# H:CDR and L:CDR replacements against a lipoyl-binding domain

## The chemical problem

The target is a lipoyl-binding domain-containing protein from Bacillota, and the binder is an antibody Fv, a paired heavy and light variable domain. The site mixes two kinds of chemistry. Glutamates crowd it, at positions 25, 26, 34, 38, 47 and 63 of the sequence below, and they favor positive charge and hydrogen bonding. Between them lie greasy or small residues, among them Leu23, Gly27, Ala28, Ile30 and Val57, which offer little to a charged group but can be covered by a nonpolar one. A binder has to serve both without placing either chemistry in the wrong spot.

Structures and binding effects alike are computed here; none is measured.

Target sequence: MMVEVQVPMIGQSGMDVKIEVWLAEEGAHIEKGEPLYELSNEKLNQEIESPATGILVKILVPEGETVAVGDILAHIEE

Starting binder, heavy then light chain: VH: QVQLKESGPGLVAPSQSLSITCTVSGFSLTDYNVHWVRQPPGKGLEWLGIIKVLDEIYYDSALMSRLSISKDNSKSQVFLKMNSLQSTDTAMYYCASRSVRKRNLEDYWGQGTLVTVSA VL: DVLMTQTPLSLPVSLGDQASISCRSSQILLKYGVETSPEWYLQKPGQSPKLLIYKNRQAHSGVPDRFSGSGSGTDFTLKISGVEAEDLGVYYCFQSSQSPYTFGGGTQLEIK

Backbone model:
């Protein structure tokens, strides 16, 4: 089953955020609740936990790109 | 606890093929990408290729027609094959692993195996 | 292919000096992906390379504070504050932003 990793709401509504770093690369086995990536903006930097346990099969949005709430960042196969 | 050990032929005649096995312990090949790197005597490091955990393989551009990388996860082994050896292929050959999880990045190298191509 | 050019080729220093090693890439290394870049390795005589710095600025586990990486774009620097005898060897920069991955030519750090 494919899980879409989406940008969560962080900070003030409507603020764009940047993918600061991916904490794993494609192929990694990830546990639900494990830190998976970091988002940042002018005011904060936050680790975001994986929503699912499985294999990180695809990263769609690399480090350094700006994203908005709800954007799909990656796929995890359960 | 982690070890990588290269096992190769030592001495090889020109035009023959090289096969090196990297045997790993202390980690699973499903969690680490593996690079092959060589170093001719007295010279710098040369990257040869990588096999990733999802089985993507990339090679050095100049050598790719002569190289083959494969692995067997169940045996904890990674293989390098190089065809049509010449004296300029004489080098120390290393396998090196890099964890796919980056939070506690792990980078391990074998001690290398010397391969001499002698006319 | 990305060419990594290191300078100097040889760097004689006195113990306690600061050392700076330059690595210049032929292309911008700010690529999207999961590989760190550039990395810096030390190869001591008779040993396998050891990772010092990854993602340009991150110290690998167990690396002393005197090692730091800096730079951006195409110009990168490894600095060693207060060189110690155990720092002798050949330093390599390495890029893994774009296949094929490439090492710099090396910089030999040696004591005067």
């Amino acid at each position: 089953m494919m899980v879409e990793v989406q940008v969560p709401m962080i900070g003030q509504s409507g603020m764009d955020v940047k993918i600061e770093v991916w904490l794993a690369e494609e192929g990694a086995h990830i546990e639900k609740g494990e830190p998976l990536y970091e988002l940042s903006n002018e005011k904060l930097n936050q680790e975001i936990e994986s929503p699912a346990t499985g294999i990180l099969v695809k990263i769609l949005v690399p480090e350094g790109e700006t994203v908005a709430v709800g954007d799909i960042l990656a796929h995890i196969e359960e | 606890q982690v070890q990588l050990k290269e096992s190769g032929p030592g001495l090889v005649a020109p035009s023959q093929s090289l096969s090196i096995t990297c045997t790993v312990s202390g980690f699973s090949l499903t969690d680490y990408n593996v690079h092959w790197v060589r170093q001719p005597p007295g010279k710098g490091l040369e990257w040869l290729g990588i096999i990733k955990v999802l089985d993507e393989i990339y090679y050095d551009s100049a050598l790719m027609s002569r190289l083959s990388i494969s692995k067997d996860n169940s045996k904890s082994q990674v293989f390098l094959k190089m065809n049509s050896l010449q004296s300029t292929d004489t080098a120390m050959y290393y396998c090196a692993s890099r964890s796919v999880r980056k939070r506690n990045l792990e980078d391990y190298w074998g001690q290398g195996t010397l391969v001499t191509v002698s006319a | 292919d990305v060419l990594m050019t290191q300078t100097p080729l040889s760097l004689p220093v006195s113990l306690g000096d600061q050392a700076s090693i330059s690595c210049r890439s032929s292309q911008i290394l700010l690529k999207y992906g999961v590989e760190t870049s550039p990395e810096w390795y030390l190869q001591k005589p008779g040993q396998s390379p050891k990772l010092l710095i990854y993602k340009n600025r991150q110290a690998h586990s167990g690396v002393p504070d005197r090692f730091s990486g800096s730079g951006s774009g195409t110009d990168f620097t490894l600095k060693i504050s207060g060189v110690e005898a155990e720092d002798l060897g050949v330093y390599y920069c390495f890029q893994s932003s774009q296949s094929p991955y490439t090492f710099g030519g090396g910089t030999q750090l040696e004591i005067k």

The prefix H: marks the binder's heavy chain and L: its light chain; residues without a prefix belong to the target. Numbers run sequentially along each chain, not by an antibody numbering scheme. Each round tests its replacements on the parent sequence, the best design so far.

## Round 1: H:arginine 103 to lysine, L:valine 34 to isoleucine

H:Arg103 sits in CDR-H3 and L:Val34 in CDR-L1. The starting design has no modelled placement on the target that can be trusted, so what either residue touches is unknown.

Here is what the pair does to this binder: it lowers predicted affinity. The parent sequence stays. The variant has no reliable placement either. Both replacements are conservative, one keeping positive charge and the other keeping a greasy side chain, and no contacts are available to explain the loss.

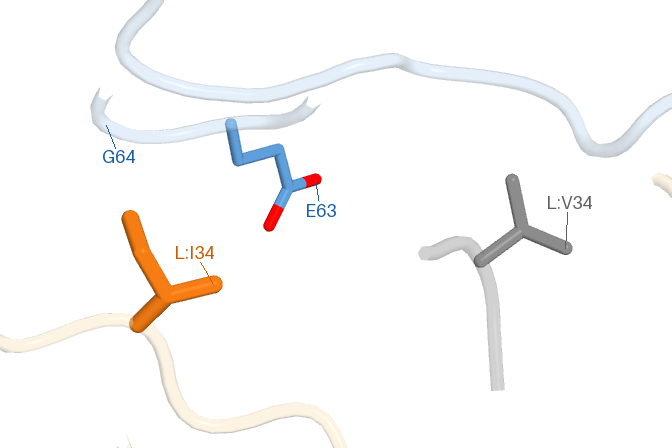
L:valine 34 to isoleucine, with the old binder laid onto the new pose: old side chain gray, new one orange, and the target's Glu63 and Gly64 blue. In every panel, a dashed line is a polar contact in that particular model; some don't hold up in repeat predictions, and the text doesn't count them.

## Round 2: H:valine 100 to isoleucine, H:lysine 102 to valine

Both positions are in CDR-H3, and their contacts in the parent are still undefined. The first replacement adds a little greasy bulk; the second removes a positive charge.

Per the predictions, this pair appears to compromise binding, and the parent sequence is kept. Again no dependable pose emerges, so the contacts cannot say which replacement matters or why.

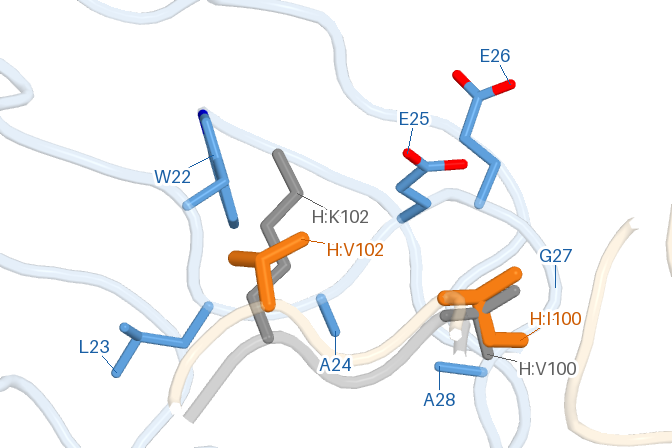
H:valine 100 to isoleucine and H:lysine 102 to valine, with target residues Trp22 to Ala28 drawn.

## Round 3: H:leucine 54 to histidine

H:Leu54 is in CDR-H2. Its partners, if any, are not yet visible in the model.

If this binder carries histidine at 54, it is predicted to bind the target less strongly, so leucine remains. Histidine is more polar than leucine, which may count against it on a greasy patch, but without a trustworthy pose that is only a possibility.

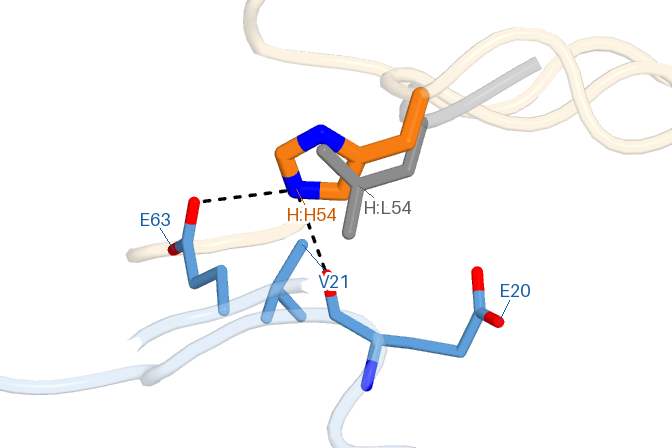
H:leucine 54 to histidine, with the old binder laid onto the new pose and the target's Glu20, Val21 and Glu63 drawn.

## Round 4: H:arginine 101 to lysine, L:tyrosine 32 to arginine

H:Arg101 is in CDR-H3 and L:Tyr32 in CDR-L1. Neither has a defined contact in the parent. One replacement exchanges positive side chains; the other turns an aromatic ring into a positive charge.

With both in place, predicted binding improves, and the pair becomes the new parent sequence. Contacts can now be read. The side chain of H:Lys101 hydrogen-bonds to the backbone of His29 and forms a salt bridge with Glu34, while L:Arg32 rests on Pro62. Positive charge plausibly suits Glu34, but arginine had that charge too, so charge alone does not explain the gain. Nor can it be divided between the two replacements.

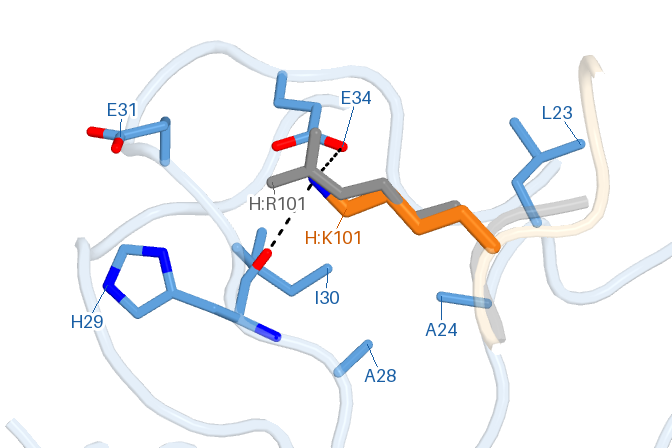
H:arginine 101 to lysine, with the target's Leu23, Ala24, Ala28, His29, Ile30, Glu31 and Glu34 drawn.

## Round 5: H:aspartate 31 to serine, H:leucine 54 to alanine

In the new parent, H:Asp31 of CDR-H1 only grazes His29, whereas H:Leu54 lies against Gly27.

The modelling suggests that this pair strongly hinders recognition of the target. The parent sequence is unchanged, and the variant loses its reliable placement. Alanine offers less greasy surface than leucine, a likely contributor, though the serine cannot be ruled out.

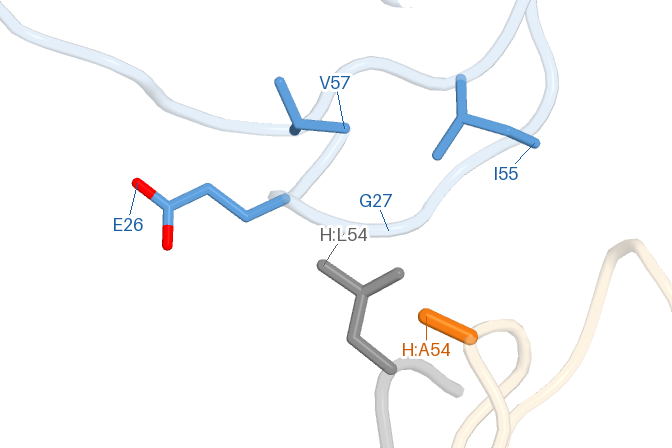
H:leucine 54 to alanine, with the target's Glu26, Gly27, Ile55 and Val57 drawn.

## Round 6: H:lysine 102 to leucine

H:Lys102, in CDR-H3, shares a backbone-to-backbone hydrogen bond with Leu23 and also lies against that residue.

Here is what leucine does at this position: it raises predicted affinity. It is carried forward in the new parent sequence. The backbone bond survives, and the new side chain covers Ala24 as well as Leu23. A greasy side chain probably suits these two nonpolar neighbors better than a charged one does. Because this replacement stands alone, the predicted gain belongs to it.

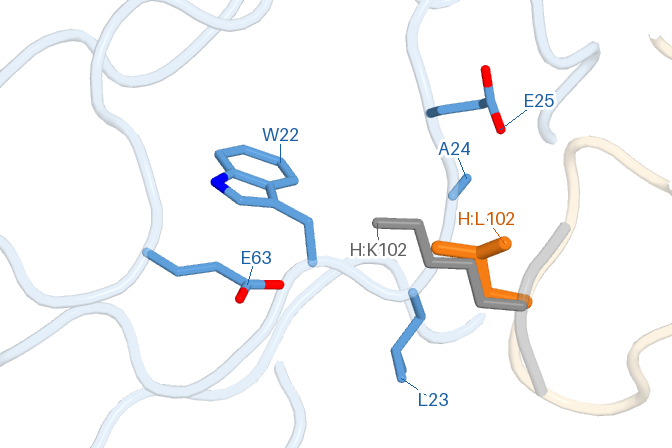
H:lysine 102 to leucine, with the target's Trp22, Leu23, Ala24, Glu25 and Glu63 drawn.

## Round 7: H:lysine 101 to aspartate, H:arginine 103 to histidine

H:Lys101 holds the backbone of His29 through a hydrogen bond and Glu34 through a salt bridge. H:Arg103, two residues along CDR-H3, forms a salt bridge with Glu47.

Per the predictions, the pair appears to compromise binding severely, and neither replacement is kept. No dependable pose remains. Aspartate would bring negative charge toward a glutamate, and histidine is a weaker source of positive charge than arginine. Either could be responsible.

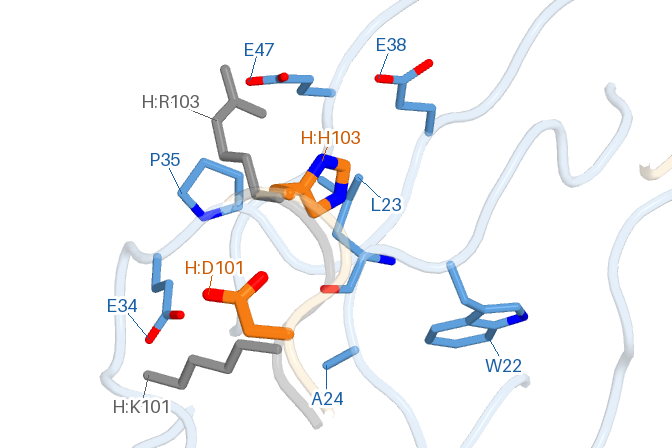
H:lysine 101 to aspartate and H:arginine 103 to histidine, laid onto the earlier design's pose, with the target's Trp22, Leu23, Ala24, Glu34, Pro35, Glu38 and Glu47 drawn.

## Round 8: H:aspartate 31 to tyrosine, H:valine 100 to leucine

H:Asp31 still makes only glancing contact with His29. H:Val100 has a backbone-to-backbone hydrogen bond with Glu25 and lies against Glu25 and Ala28.

If this binder takes both replacements, it is predicted to bind the target more strongly, and they enter the parent sequence together. H:Tyr31 now lies squarely against His29. H:Leu100 keeps the backbone bond and extends its coverage to Gly27. Elsewhere, H:Leu54 reaches Val57 and H:Arg103 gains a salt bridge with Glu38, while H:Leu102 loses Ala24 and H:Glu56 comes near the like-charged Glu26. Larger side chains covering more of the target may explain the gain, but the two shares cannot be separated.

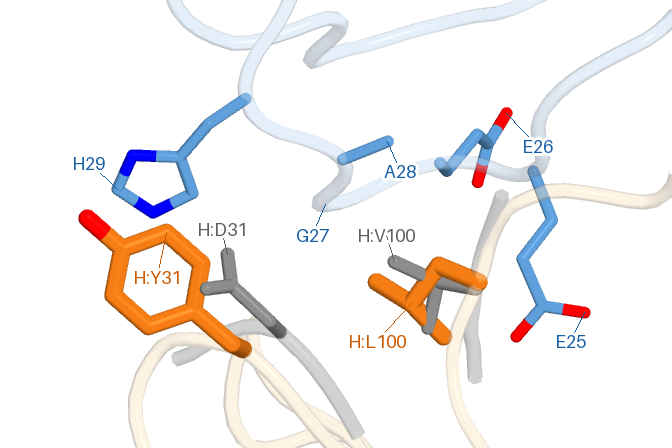
H:valine 100 to leucine and H:aspartate 31 to tyrosine, with the target's Glu25, Glu26, Gly27, Ala28 and His29 drawn.

## Round 9: H:tyrosine 31 to leucine, H:lysine 101 to asparagine

H:Tyr31 covers His29. H:Lys101 keeps its side-chain hydrogen bond to the backbone of His29 and its salt bridge with Glu34.

With these replacements, predicted binding weakens greatly, and the parent sequence stands. The model no longer gives a placement to trust. Asparagine has no charge to pair with Glu34, and leucine has no aromatic ring; the round does not show which loss weighs more.

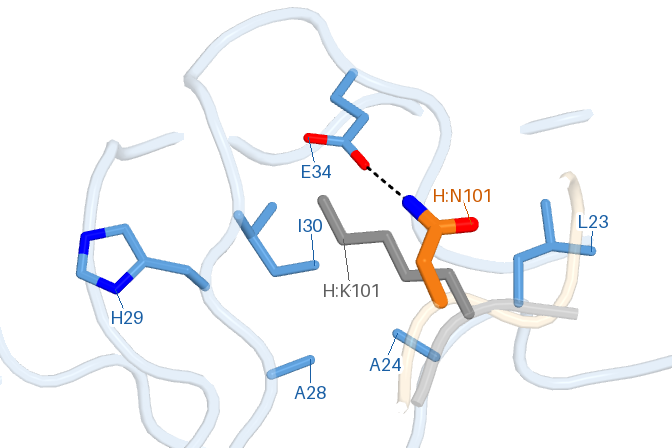
H:lysine 101 to asparagine, with the target's Leu23, Ala24, Ala28, His29, Ile30 and Glu34 drawn.

## Round 10: H:asparagine 33 to glycine, L:lysine 55 to glutamine

H:Asn33, in CDR-H1, hydrogen-bonds to Glu25. L:Lys55, in CDR-L2, just brushes Val21.

The modelling suggests that the pair strongly hinders recognition of the target, so both original residues stay. The pose is lost. Glycine has no side chain with which to replace asparagine's polar group, which makes it the likelier culprit, but the light-chain replacement is not excluded.

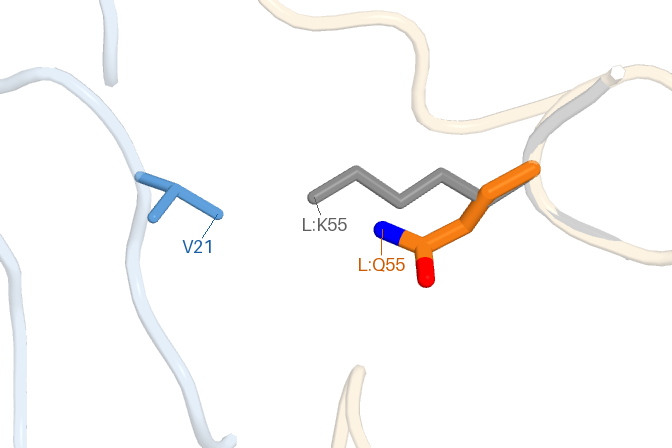
L:lysine 55 to glutamine, laid onto the earlier design's pose, with the target's Val21 drawn.

## Round 11: H:leucine 54 to valine

H:Leu54 now lies against Glu26, Gly27 and Val57, a broader footing than it had before round 8.

Here is what valine does here: it lowers predicted affinity by a large margin. Leucine is retained. Valine merely grazes Gly27, and the hydrogen bond between H:Asn33 and Glu25 disappears too, as does the close approach of H:Glu56 to Glu26. Valine is still greasy but smaller, so lost coverage is the probable reason. With only one replacement made, the effect is valine's own.

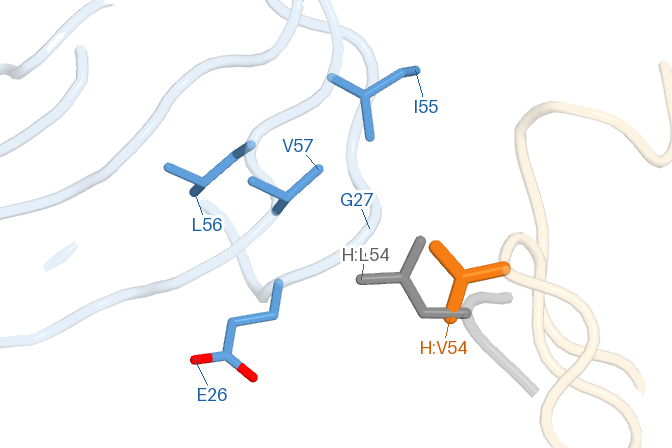
H:leucine 54 to valine, with the target's Glu26, Gly27, Ile55, Leu56 and Val57 drawn.

## Round 12: H:tyrosine 31 to glutamine, H:lysine 101 to tryptophan

The parent contacts are the same two: H:Tyr31 against His29, and H:Lys101 bound to the backbone of His29 and to Glu34.

Per the predictions, this pair appears to compromise binding badly. The parent sequence does not change, and no reliable pose is left. Tryptophan is large but uncharged, so it cannot replace the salt bridge; glutamine also gives up tyrosine's ring. The losses remain entangled.

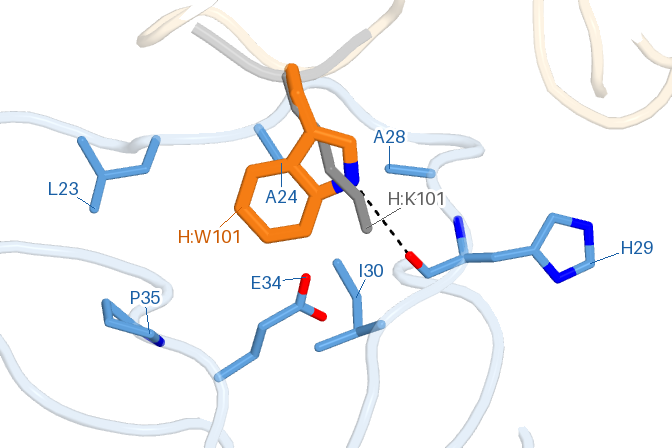
H:lysine 101 to tryptophan, with the target's Leu23, Ala24, Ala28, His29, Ile30, Glu34 and Pro35 drawn.

## Round 13: H:leucine 100 to alanine

H:Leu100 pairs with Glu25 through the backbone and lies against Glu25, Gly27 and Ala28.

If this binder has alanine at 100, it is predicted to bind the target less strongly, and leucine stays. The backbone bond persists, but alanine covers only Ala28. H:Leu102 regains Ala24, while H:Leu54 loses Val57, H:Arg103 loses Glu38, and H:Glu56 moves away from Glu26. The smaller side chain probably leaves too much of the surface uncovered.

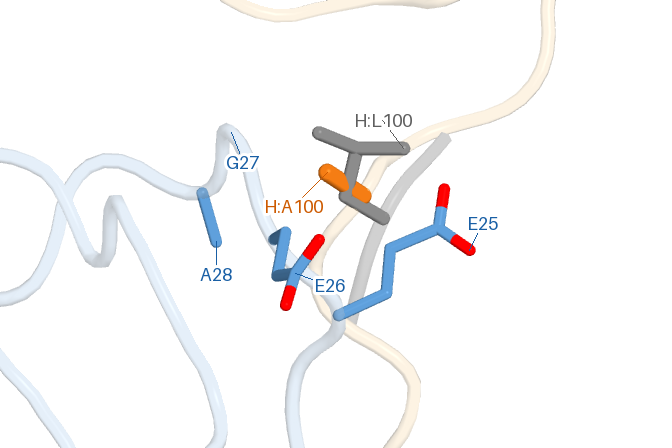
H:leucine 100 to alanine, with the target's Glu25, Glu26, Gly27 and Ala28 drawn.

## Round 14: H:tyrosine 31 to asparagine, H:lysine 101 to phenylalanine

Once more the starting contacts are H:Tyr31 on His29, and H:Lys101 with the His29 backbone and Glu34.

With this pair, predicted binding weakens, and the parent sequence is kept. H:Asn31 finds no lasting contact. H:Phe101 does find greasy company in Ala24, Ala28 and Ile30, but the hydrogen bond and salt bridge are gone. The new nonpolar contacts seemingly do not compensate for everything the two replacements remove.

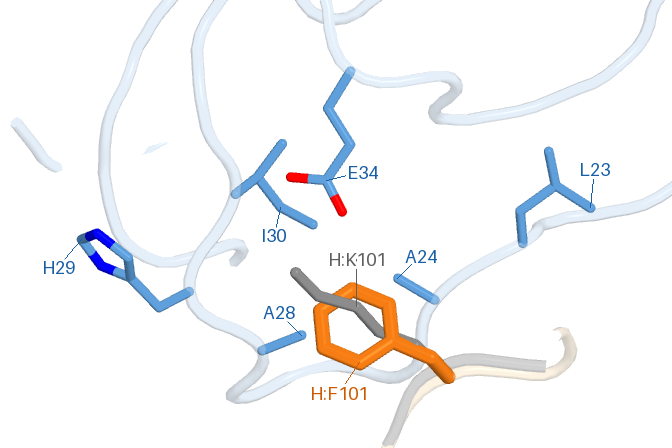
H:lysine 101 to phenylalanine, with the target's Leu23, Ala24, Ala28, His29, Ile30 and Glu34 drawn.

## Round 15: L:valine 34 to threonine

L:Val34 has only a marginal contact with Glu63.

The modelling suggests that threonine does not noticeably affect recognition of the target. It is not carried forward. Threonine touches Glu63 just as lightly. A change in polarity probably matters little where so little is in contact.

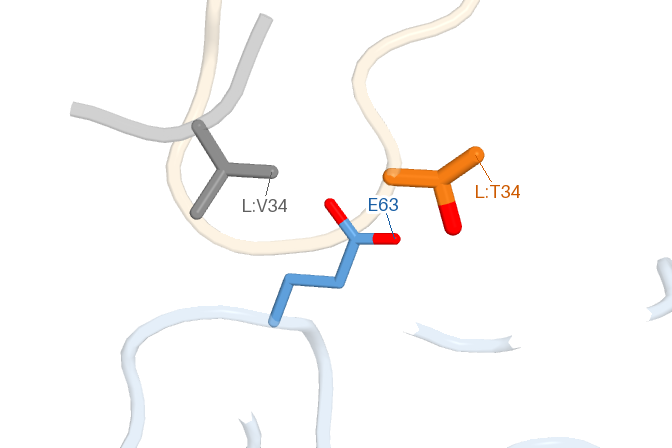
L:valine 34 to threonine, with the old binder laid onto the new pose and the target's Glu63 drawn.

## Round 16: H:tyrosine 31 to aspartate, H:valine 53 to leucine

H:Tyr31 covers His29, and H:Val53 in CDR-H2 lies against Gly27. The first replacement restores the starting residue; the second enlarges a greasy one.

Here is what the pair does: it lowers predicted affinity by a wide margin. The parent sequence holds, and the variant has no placement to rely on. Aspartate gives up the aromatic ring, which may hurt, but the effect of leucine at 53 cannot be told apart from it.

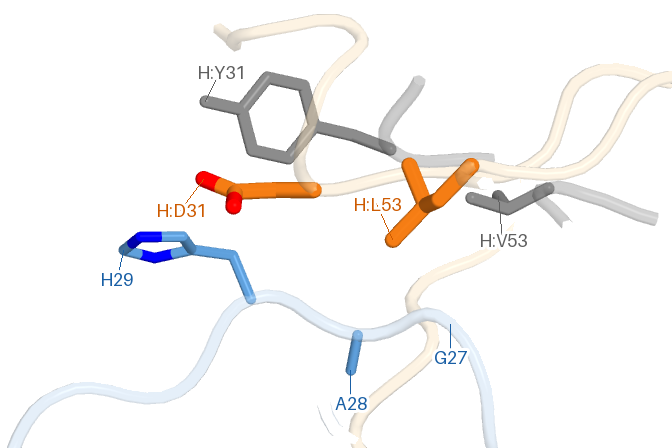
H:valine 53 to leucine and H:tyrosine 31 to aspartate, with the target's Gly27, Ala28 and His29 drawn.

## Round 17: H:leucine 100 to valine, H:lysine 101 to arginine

Both replacements return to starting residues. H:Leu100 covers Glu25, Gly27 and Ala28 besides its backbone bond to Glu25; H:Lys101 bonds to the His29 backbone and Glu34.

Per the predictions, the pair appears to compromise binding, and the parent sequence remains. H:Val100 keeps the backbone bond but no longer covers Gly27. H:Arg101 preserves both of lysine's contacts. H:Leu102 gains Ala24, and H:Arg103 loses Glu38. Valine's smaller size is a plausible cause, though arginine's part is unresolved.

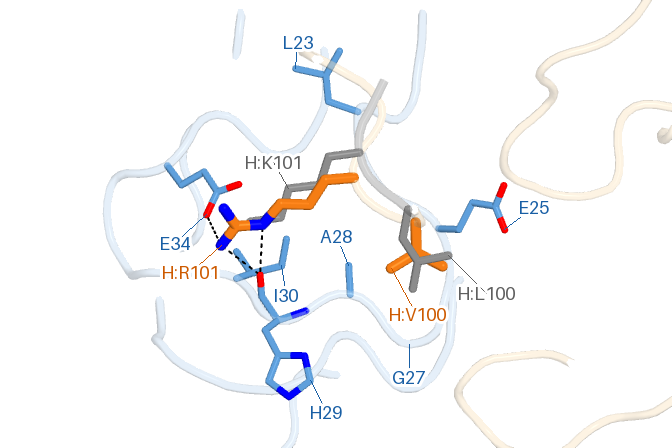
H:leucine 100 to valine and H:lysine 101 to arginine, with the target's Leu23, Glu25, Gly27, Ala28, His29, Ile30 and Glu34 drawn.

## Round 18: L:arginine 32 to lysine

In the current parent, L:Arg32 no longer has a steady partner on the target.

If this binder carries lysine instead, it is predicted to bind the target about as strongly, and arginine is kept. Lysine forms a salt bridge with Glu65, yet the prediction barely moves. The contacts do not say why; perhaps this bridge adds little at the edge of the interface.

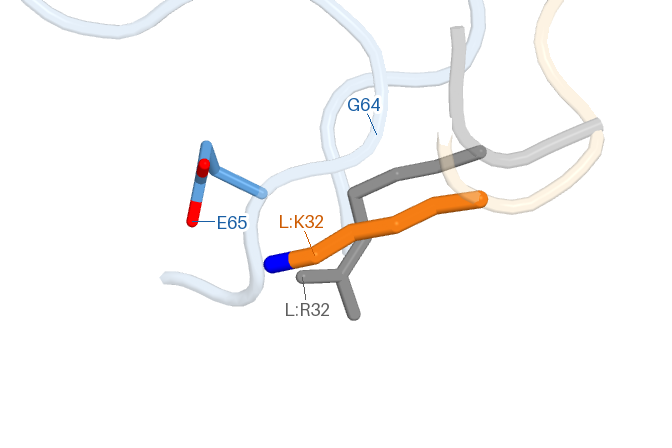
L:arginine 32 to lysine, with the target's Gly64 and Glu65 drawn.

## The final parent sequence

The best design is the parent sequence set in round 8. It differs from the start by H:Tyr31, H:Leu100, H:Lys101, H:Leu102 and L:Arg32. It is predicted to bind far better than the starting design, with moderate confidence in its modelled interface.

Final binder, heavy then light chain: VH: QVQLKESGPGLVAPSQSLSITCTVSGFSLTYYNVHWVRQPPGKGLEWLGIIKVLDEIYYDSALMSRLSISKDNSKSQVFLKMNSLQSTDTAMYYCASRSLKLRNLEDYWGQGTLVTVSA VL: DVLMTQTPLSLPVSLGDQASISCRSSQILLKRGVETSPEWYLQKPGQSPKLLIYKNRQAHSGVPDRFSGSGSGTDFTLKISGVEAEDLGVYYCFQSSQSPYTFGGGTQLEIK

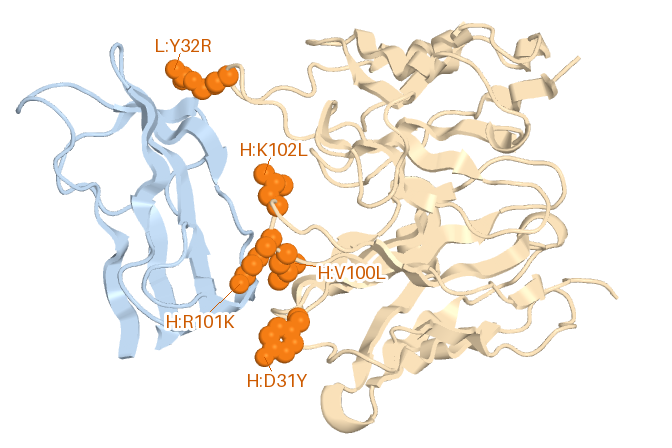
The whole final complex, with the target pale blue, the binder pale orange, and the side chains that differ from the start shown as orange spheres.

## What this target wants from a binder

The predictions favor a heavy-chain interface that alternates greasy coverage with well-placed positive charge. In CDR-H3, position 100 favors leucine: alanine alone is worse, and valine is worse in company with another replacement. Position 102 also favors leucine, against Leu23, and its gain over lysine is isolated. Between them, position 101 favors lysine, which reaches the His29 backbone and Glu34. Uncharged or negative substitutes all fare worse there, though always alongside a second replacement, and arginine's shortfall is likewise unisolated. Arginine at 103 suits Glu38 and Glu47, with the same caution.

In CDR-H2, leucine at 54 is the clearest requirement. Histidine and valine each fail to match it alone, and alanine does no better in a pair. In CDR-H1, tyrosine at 31 suits His29 and asparagine at 33 suits Glu25, but neither has been tested by itself. The backbone of H:Thr30 adds a hydrogen bond to His29.

The light chain appears more tolerant: threonine at 34 and lysine at 32 change little. What the predictions advise against is shrinking the leucines at 54 and 100, and placing negative charge near the target's glutamates. H:Glu56, close to Glu26, is such a case, still untested and a reasonable position to examine next.